An arginine on one of the target's strands stood out at this site, because the starting binder met it with side chains from a loop and from separate helices. The target was an ASCH domain-containing protein from a Thermoproteota archaeon, and the binder a 92-residue minibinder. All structures and effects here were computed, and none came from a binding measurement.

Target sequence: MGRRKSLRFDKRYVDSILRGEKVTTIRRTTRLKPGDVVNLVAGGEVFGEALVKDVKRVSLSGLTDEEARRDGFESKEGLVKALKRYYGRKVLEEDQLWMIEFQLLGSGDERVEGEEG

Starting binder: NKENKIVKILKKAIKKISKDPKNAEKIMKEMYEKLEKYLDDPSPQMYYRYEQLAKKLSPKKLKKFLKKVIKIYKKEGENAALNYVDEVFDKQ

A model of the two together, with the target as the first chain:
């Protein structure tokens, strides 16, 4: 089936995703499951593909600075500020956010995977 | 039927803005909260985009924008409609 789900990002996160510095995203809702392959989209353009590695429930109060760094922020405070900007202050009352971990695909050299005779 | 629910939510927002244009920002926020359940890609930037457009566009322009979103969604699907939202936002 050619219908592939997408993960849409603000353009500001594209470089950090491509560098492997941002490997999670936090969403209020998701239909993604581990094993899904998604298009990564920003500004209406696909900029990559990723494998969803994990989808877990998190709360803002329970997030750590390490989880924030995996999401591409220097600290929990920066991550929470970004979530408030996108979702509004009401997000502070959410105890069921989803952390989606993803792995960028196809950035490697296909010849290195080595089935050439 | 997911498409019918998304279109109904968008159309209802248009009717609400017509009846109560001074509350267009609240109407748009409530609209997206309802849409979120049916979208394949309910991303945080779309909350922000709808919020900003509701602040920047007059109620008349906002209704016109939503009518175009409906048209694109029905003709080309969710991803194309979301791309249109991004395009409109980028021009503001």
């Amino acid at each position: 089936m050619g219908r592939r789900k997408s993960l849409r990002f603000d353009k500001r996160y594209v470089d950090s995703i491509l560098r492997g510095e941002k490997v999670t995203t936090i969403r209020r809702t998701t239909r993604l499951k581990p094993g899904d392959v998604v298009n990564l989209v920003a500004g209406g353009e696909v900029f990559g593909e990723a494998l969803v590695k994990d989808v877990k429930r998190v709360s803002l109060s329970g997030l750590t600075d390490e989880e924030a760094r995996r999401d591409g922020f220097e600290s929990k405070e920066g991550l929470v500020k970004a979530l408030k900007r996108y979702y509004g202050r009401k997000v502070l009352e959410e105890d069921q956010l989803w952390m989606i971990e993803f792995q960028l695909l196809g950035s490697g050299d296909e010849r290195v995977e080595g089935e050439e005779g | 039927n997911k498409e019918n629910k998304i279109v109904k939510i968008l159309k209802k927002a248009i009717k609400k803005i017509s009846k109560d244009p001074k509350n267009a920002e609240k109407i748009m926020k409530e609209m997206y909260e309802k849409l979120e359940k049916y979208l394949d890609d309910p991303s945080p930037q779309m909350y922000y985009r709808y919020e900003q457009l509701a602040k920047k566009l007059s109620p008349k322009k906002l209704k016109k924008f939503l009518k175009k979103v409906i048209k694109i969604y029905k003709k080309e699907g969710e991803n194309a409609a979301l791309n249109y939202v991004d395009e409109v936002f980028d021009k503001q």

That arginine was the target's Arg8, reached by the binder's Asp41, Gln45, Asn79, Leu82, Asn83 and Asp86. The site also offered the basic Arg27, Arg28 and Arg31, and an aromatic patch at Tyr86 and Tyr87. A script chose the swaps, making each variant from the incumbent, the best design up to that point.

The first variant had asparagine in place of Leu82, a residue in the binder's fifth helix that lay against the target's Arg8. Versus the incumbent, it was predicted to bind far better, and it took over. Yet Asn82 only grazed Arg8, and contacts elsewhere with the target's Arg28, Gly44 and Lys11 dropped out. A small polar group may suit the arginine's surroundings better than leucine, but the contacts did not explain the gain.

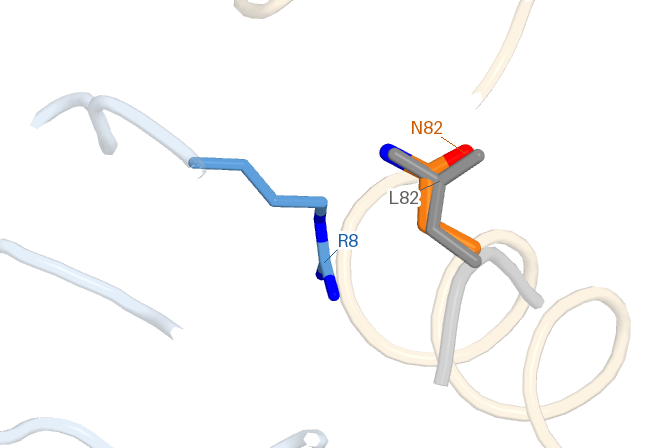
Asparagine in place of Leu82 beside Arg8, with the old side chain gray, the new one orange and target residues blue. Here and below, any dashes link polar atoms that lie close in one sampled model; some don't hold up in repeat predictions, and the text doesn't count them.

Next came glutamine in place of Lys2, in the binder's first helix, which had no lasting contact with the target. What this did to predicted binding was leave it about as it was, so the incumbent stayed. Gln2 just brushed the target's Arg31, and removing a positive charge so far out on the rim apparently mattered little.

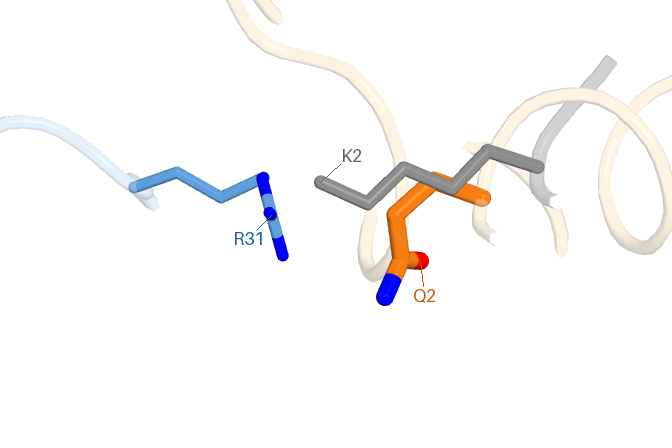
Glutamine in place of Lys2, with the target's Arg31.

Arginine then went in place of Glu51, on the binder's third helix, where the glutamate had scarcely reached the target's Tyr86. With this swap applied, the modelled hold on the target strengthened, and the variant became the incumbent. Arg51 hydrogen-bonded to the backbone of Tyr86, although the binder's Asp41 lost its salt bridge with Arg8. Arginine can donate a hydrogen bond to a backbone carbonyl where glutamate cannot, which probably accounted for the gain.

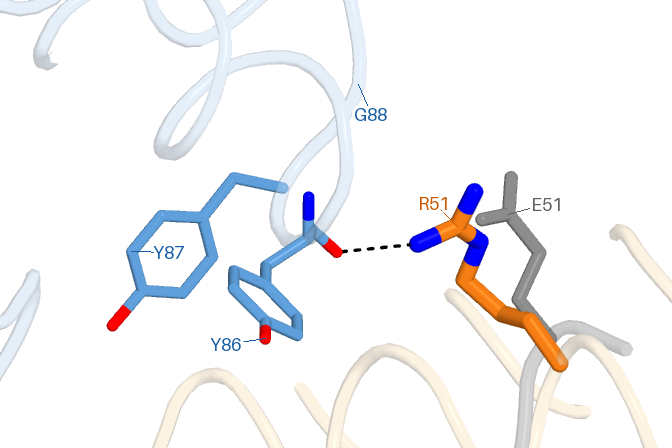
Arginine in place of Glu51, with the target's Tyr86, Tyr87 and Gly88.

Another variant put glutamine in place of Pro44, which began the binder's third helix and nestled against the target's Arg27, Tyr86 and Tyr87. The swap made predicted binding weaker and was dropped. Gln44 kept those neighbours and even added a hydrogen bond to the backbone of the target's Ile26, while the binder's Tyr48 reached Arg85. Proline's compact, rigid ring probably did more for this spot than the extra contacts could.

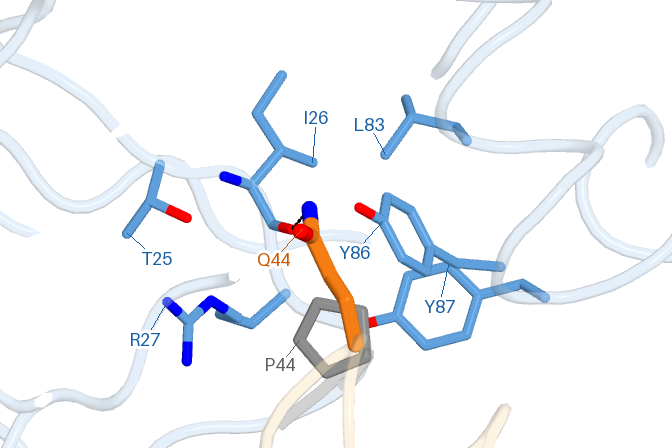
Glutamine in place of Pro44, with the target's Ile26, Arg27, Tyr86 and Tyr87.

Serine was tried in place of Asp41, a binder loop residue resting on the target's Ser6. The prediction marked this variant as strongly affinity-lowering, and aspartate stayed. Ser41 still rested on Ser6, and the binder's Asp40 picked up the target's Lys5. The likely cost was the lost negative charge, since Asp41 had formed salt bridges with Arg8 and Arg27 in the starting design.

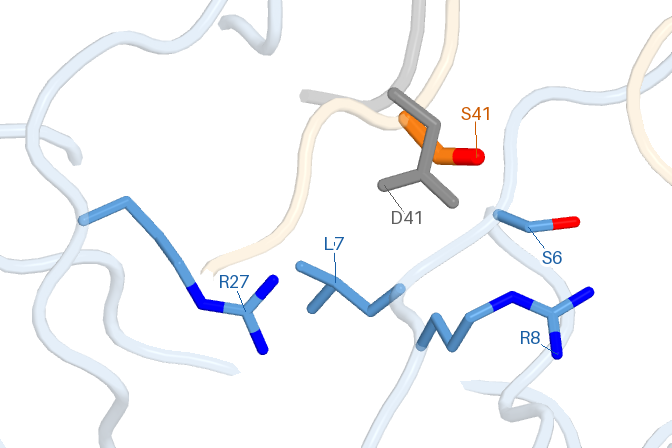
Serine in place of Asp41, with the target's Ser6, Leu7, Arg8 and Arg27.

In the same loop, phenylalanine went in place of Ser43, which lightly touched the target's Arg8, Arg27 and Tyr87. Versus the incumbent, this variant was predicted to bind far worse and was set aside. It gave no trustworthy bound structure, so there were no new contacts to read. Presumably the ring was too large for the space serine had occupied.

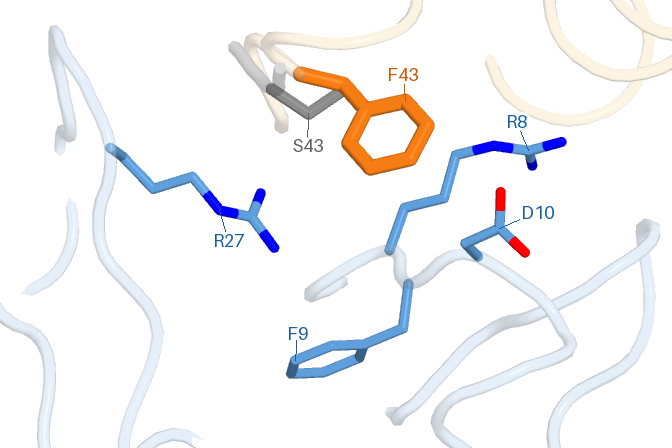
Phenylalanine in place of Ser43, with the target's Arg8, Phe9, Asp10 and Arg27.

A paired swap in the binder's third helix put valine in place of Gln45 and methionine in place of Tyr47. Gln45 had lain against the target's Arg8 and hydrogen-bonded to the Asp10 backbone, while Tyr47 leaned on Tyr87. What the pair did to computed binding was strengthen it, and both were carried forward. Val45 fitted against Arg8, Phe9 and Asp10, and Met47 kept the Tyr87 contact. The binder's Met46 also settled onto Arg8, and its Tyr48 met Arg85 with a hydrogen bond. Closer nonpolar packing was a plausible cause, though neither swap could be credited alone.

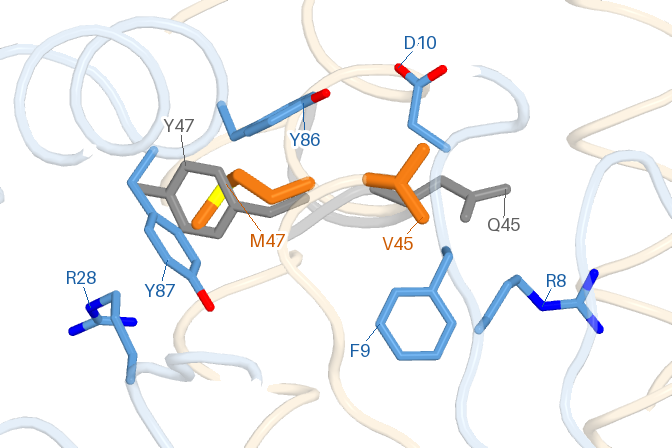
Valine in place of Gln45 and methionine in place of Tyr47, with the target's Arg8, Phe9, Asp10, Tyr86 and Tyr87.

Histidine in place of Lys29, in the binder's second helix, came together with threonine in place of the loop residue Asp40. Lys29 had skimmed the target's Tyr87 and Lys90, and Asp40 its Arg31. With both applied, the modelled grip persisted about unchanged, and neither was kept. His29 hydrogen-bonded to the Tyr87 backbone, Thr40 remained marginal, and the binder's Glu36 lost touch with Thr29. These small changes at the edge may have cancelled, or simply counted for little.

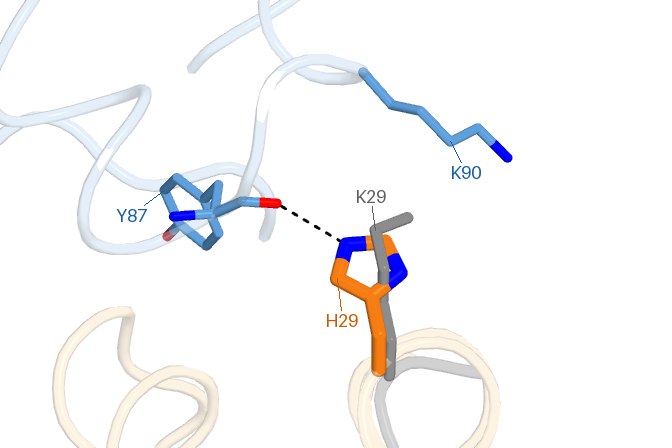
Histidine in place of Lys29, with the target's Tyr87 and Lys90.

Another pair put tryptophan in place of the binder's Ser43 and tyrosine in place of its Arg51. The serine sat lightly against the target's Arg8, Arg27 and Tyr87, and the arginine hydrogen-bonded to the backbone of Arg85 and Tyr86. Together they made predicted binding far weaker and were discarded. No reliable complex emerged. Crowding at position 43 would fit the phenylalanine result, but losing Arg51's hydrogen bonds could also have contributed.

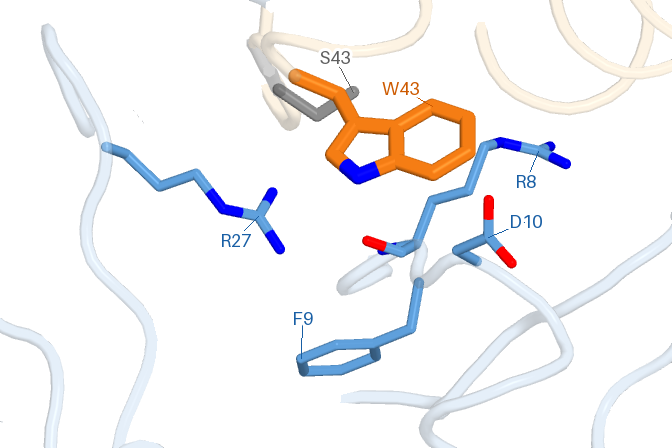
Tryptophan in place of Ser43, with the target's Arg8, Phe9, Asp10 and Arg27.

Aspartate then went in place of Met46, which lay on the target's Arg8 from the binder's third helix. This variant was predicted to be roughly affinity-preserving, so methionine remained. Asp46 formed a salt bridge with Arg8, and the binder's Asp41 and Ser43 gained backbone hydrogen bonds to that strand, but its Asn79 lost a hydrogen bond to Arg8. The arginine seemed to trade one partner for another.

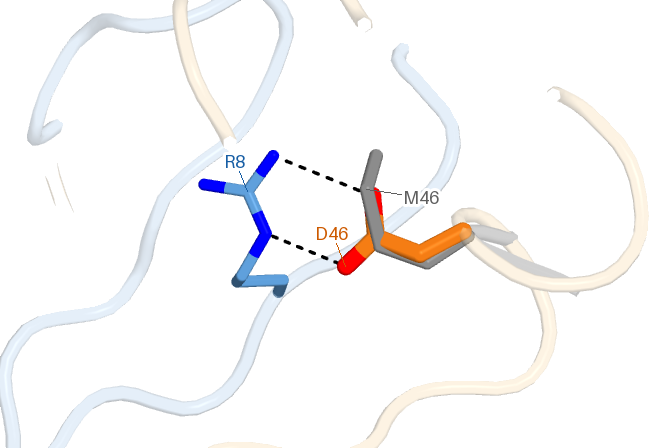
Aspartate in place of Met46, with the target's Arg8.

Lysine was tried in place of Leu39, a binder loop residue whose backbone hydrogen-bonded to the target's Arg31. Versus the incumbent, it was expected to bind worse and went no further. Lys39 lost that bond and hardly reached Arg31, although the binder's Asp41 regained its salt bridge with Arg8. The loop may have shifted without leucine, or the added positive charge may have suited this basic surface poorly.

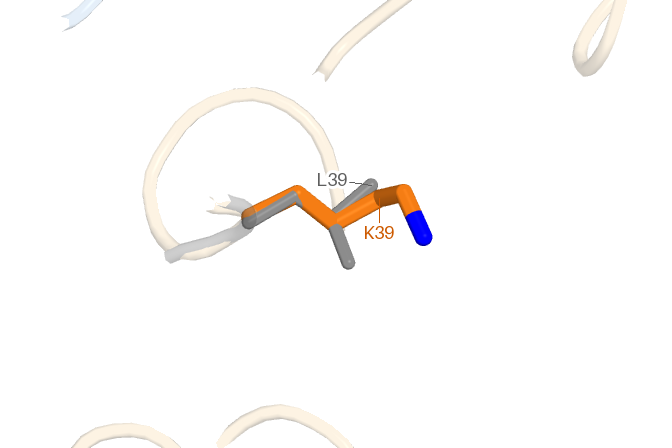
Lysine in place of Leu39, with no target residue near enough to draw.

Back in the binder's fifth helix, aspartate went in place of Asn82, which by now rested against the target's Arg8. What this did to predicted binding was essentially nothing, and asparagine stayed. Asp82 kept the contact and added a salt bridge. Together with the leucine result, this suggested that being small and polar mattered more here than being charged.

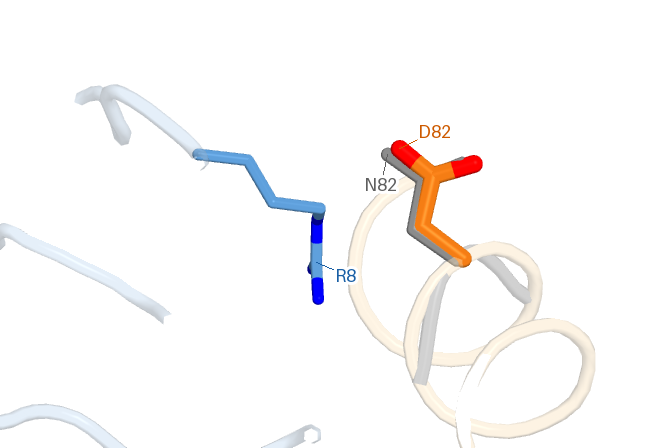
Aspartate in place of Asn82, with the target's Arg8.

Leucine in place of Glu76 altered a residue of the binder's fourth helix that made no consistent contact with the target. When it was applied, computed binding held about steady, and the incumbent stood. Leu76 did not engage the target either, which probably explained the indifference.

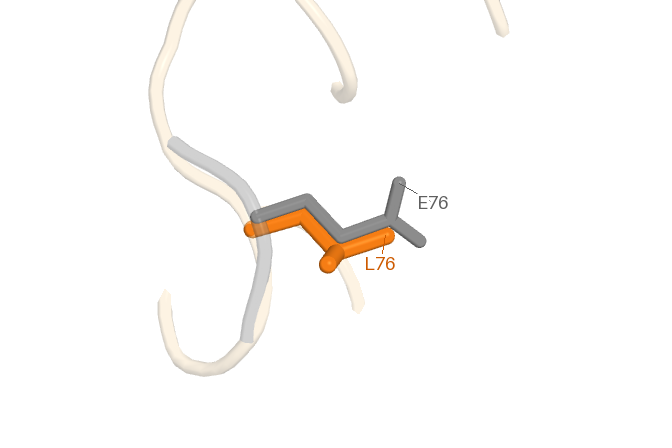
Leucine in place of Glu76, with no target residue near enough to draw.

Arginine was then put in place of the binder's Pro44, still seated against the target's Arg27, Tyr86 and Tyr87. It made predicted binding much weaker, and proline was retained. The variant could not be placed on the target with confidence. As with glutamine, a long flexible chain seemed a poor substitute for the ring, and a positive charge beside Arg27 probably made matters worse.

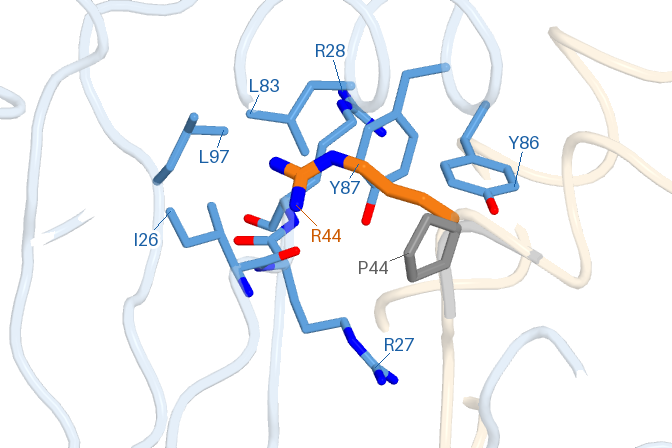
Arginine in place of Pro44, laid onto the earlier design's pose, with the target's Ile26, Arg27, Arg28, Tyr86 and Tyr87.

Glutamate went in place of Asp86 in the binder's fifth helix. The aspartate had formed a salt bridge with the target's Arg8, touched Gly43 and hydrogen-bonded to the Gly44 backbone. This variant was predicted to be affinity-enhancing and became the incumbent. Glu86 kept the salt bridge and the Gly43 contact but gave up the hydrogen bond. Its extra reach may have let it meet Arg8 more comfortably, though the contacts themselves showed no gain.

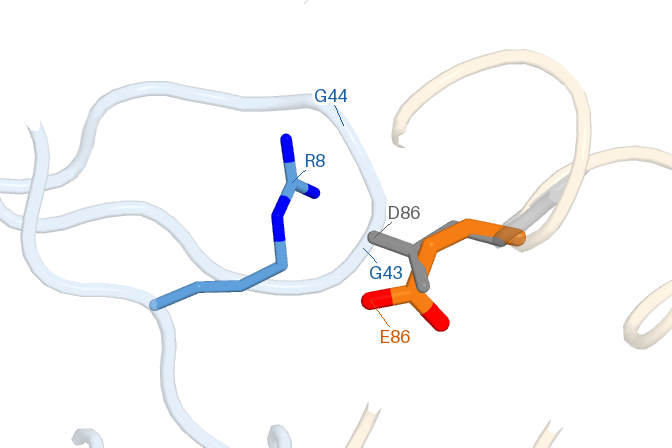
Glutamate in place of Asp86, with the target's Arg8, Gly43 and Gly44.

Methionine was tried in place of Tyr48, which lay across the target's Arg85 and Tyr86 from the binder's third helix. Versus the incumbent, it was predicted to bind about equally well and was not adopted. Met48 covered only Tyr86, while the binder's Glu86 gained a hydrogen bond to the Gly43 backbone. An aromatic ring was apparently not essential there.

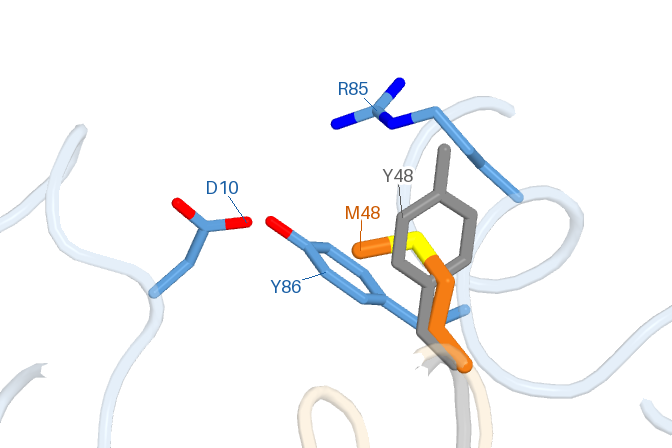
Methionine in place of Tyr48, with the target's Asp10, Arg85 and Tyr86.

Glutamate in place of Asp40 lengthened a binder loop residue that had only fleeting contact with the target's Arg31. What it did to modelled binding was leave it much the same, so aspartate stayed. Glu40 likewise just grazed Arg31, so the extra length seemed to buy nothing.

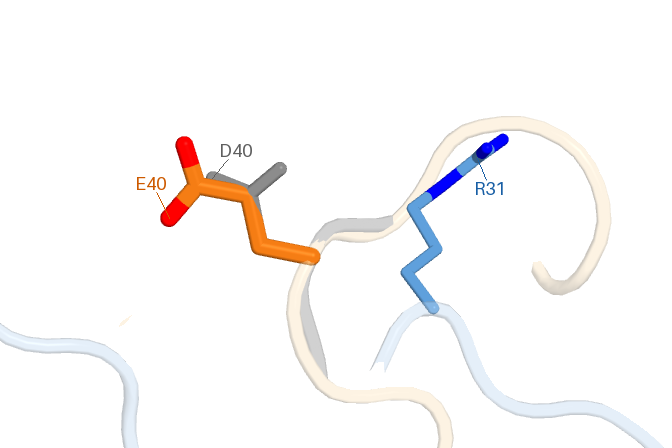
Glutamate in place of Asp40, with the target's Arg31.

Asparagine went in place of Lys29, on the binder's second helix at the fringe of the target's Tyr87 and Lys90. With it applied, predicted binding persisted about unchanged, and the incumbent held. Asn29 brushed only Tyr87. The binder's Glu33 gained a salt bridge with Lys90 while its Asp41 lost one with Arg27, possibly an even exchange.

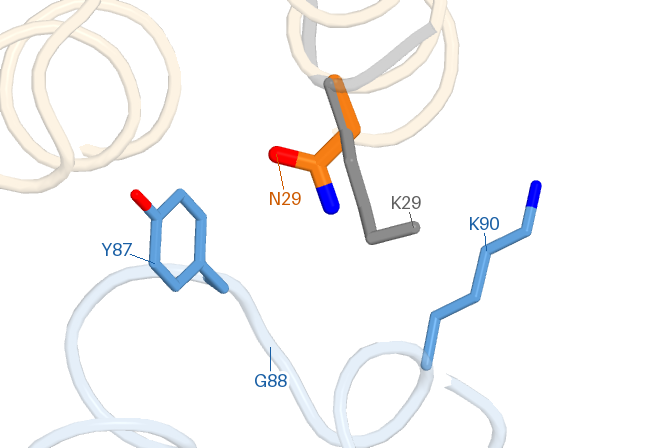
Asparagine in place of Lys29, with the target's Tyr87, Gly88 and Lys90.

The best design overall therefore carried Val45, Met47, Arg51, Asn82 and Glu86. It was predicted to bind far better than the start, with a confidently modelled interface.

Final binder: NKENKIVKILKKAIKKISKDPKNAEKIMKEMYEKLEKYLDDPSPVMMYRYRQLAKKLSPKKLKKFLKKVIKIYKKEGENAANNYVEEVFDKQ

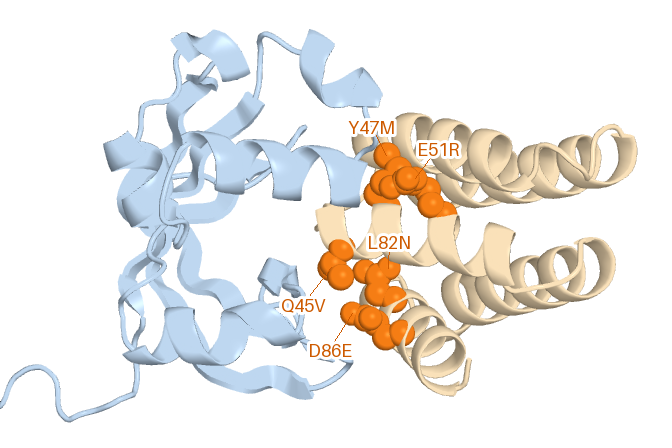
The whole final complex, with the target pale blue, the binder pale orange and the side chains that differ from the start as orange spheres.

What the predictions favored at the target's Arg8 was a mixed surround: glutamate at binder position 86, a small polar residue at 82, and the hydrogen bonds of Asn79 and Asn83, which were never varied. Further acids at 46 or 82 made salt bridges without improving predicted binding. Along the target's Ser6 and Arg27, the binder's loop needed its aspartate at 41 and a small residue at 43.

At the target's Tyr86 and Tyr87, the predictions favored proline at binder position 44, a sizeable hydrophobic side chain at 48, and arginine at 51 to reach the backbone. Valine at 45, against Phe9, and methionine at 47, against Tyr87, were supported as a pair. Binder positions 2, 29, 40 and 76 tolerated what was tried. The things to avoid were bulky aromatics at 43, long polar chains at 44, loss of the acid at 41 and lysine at 39.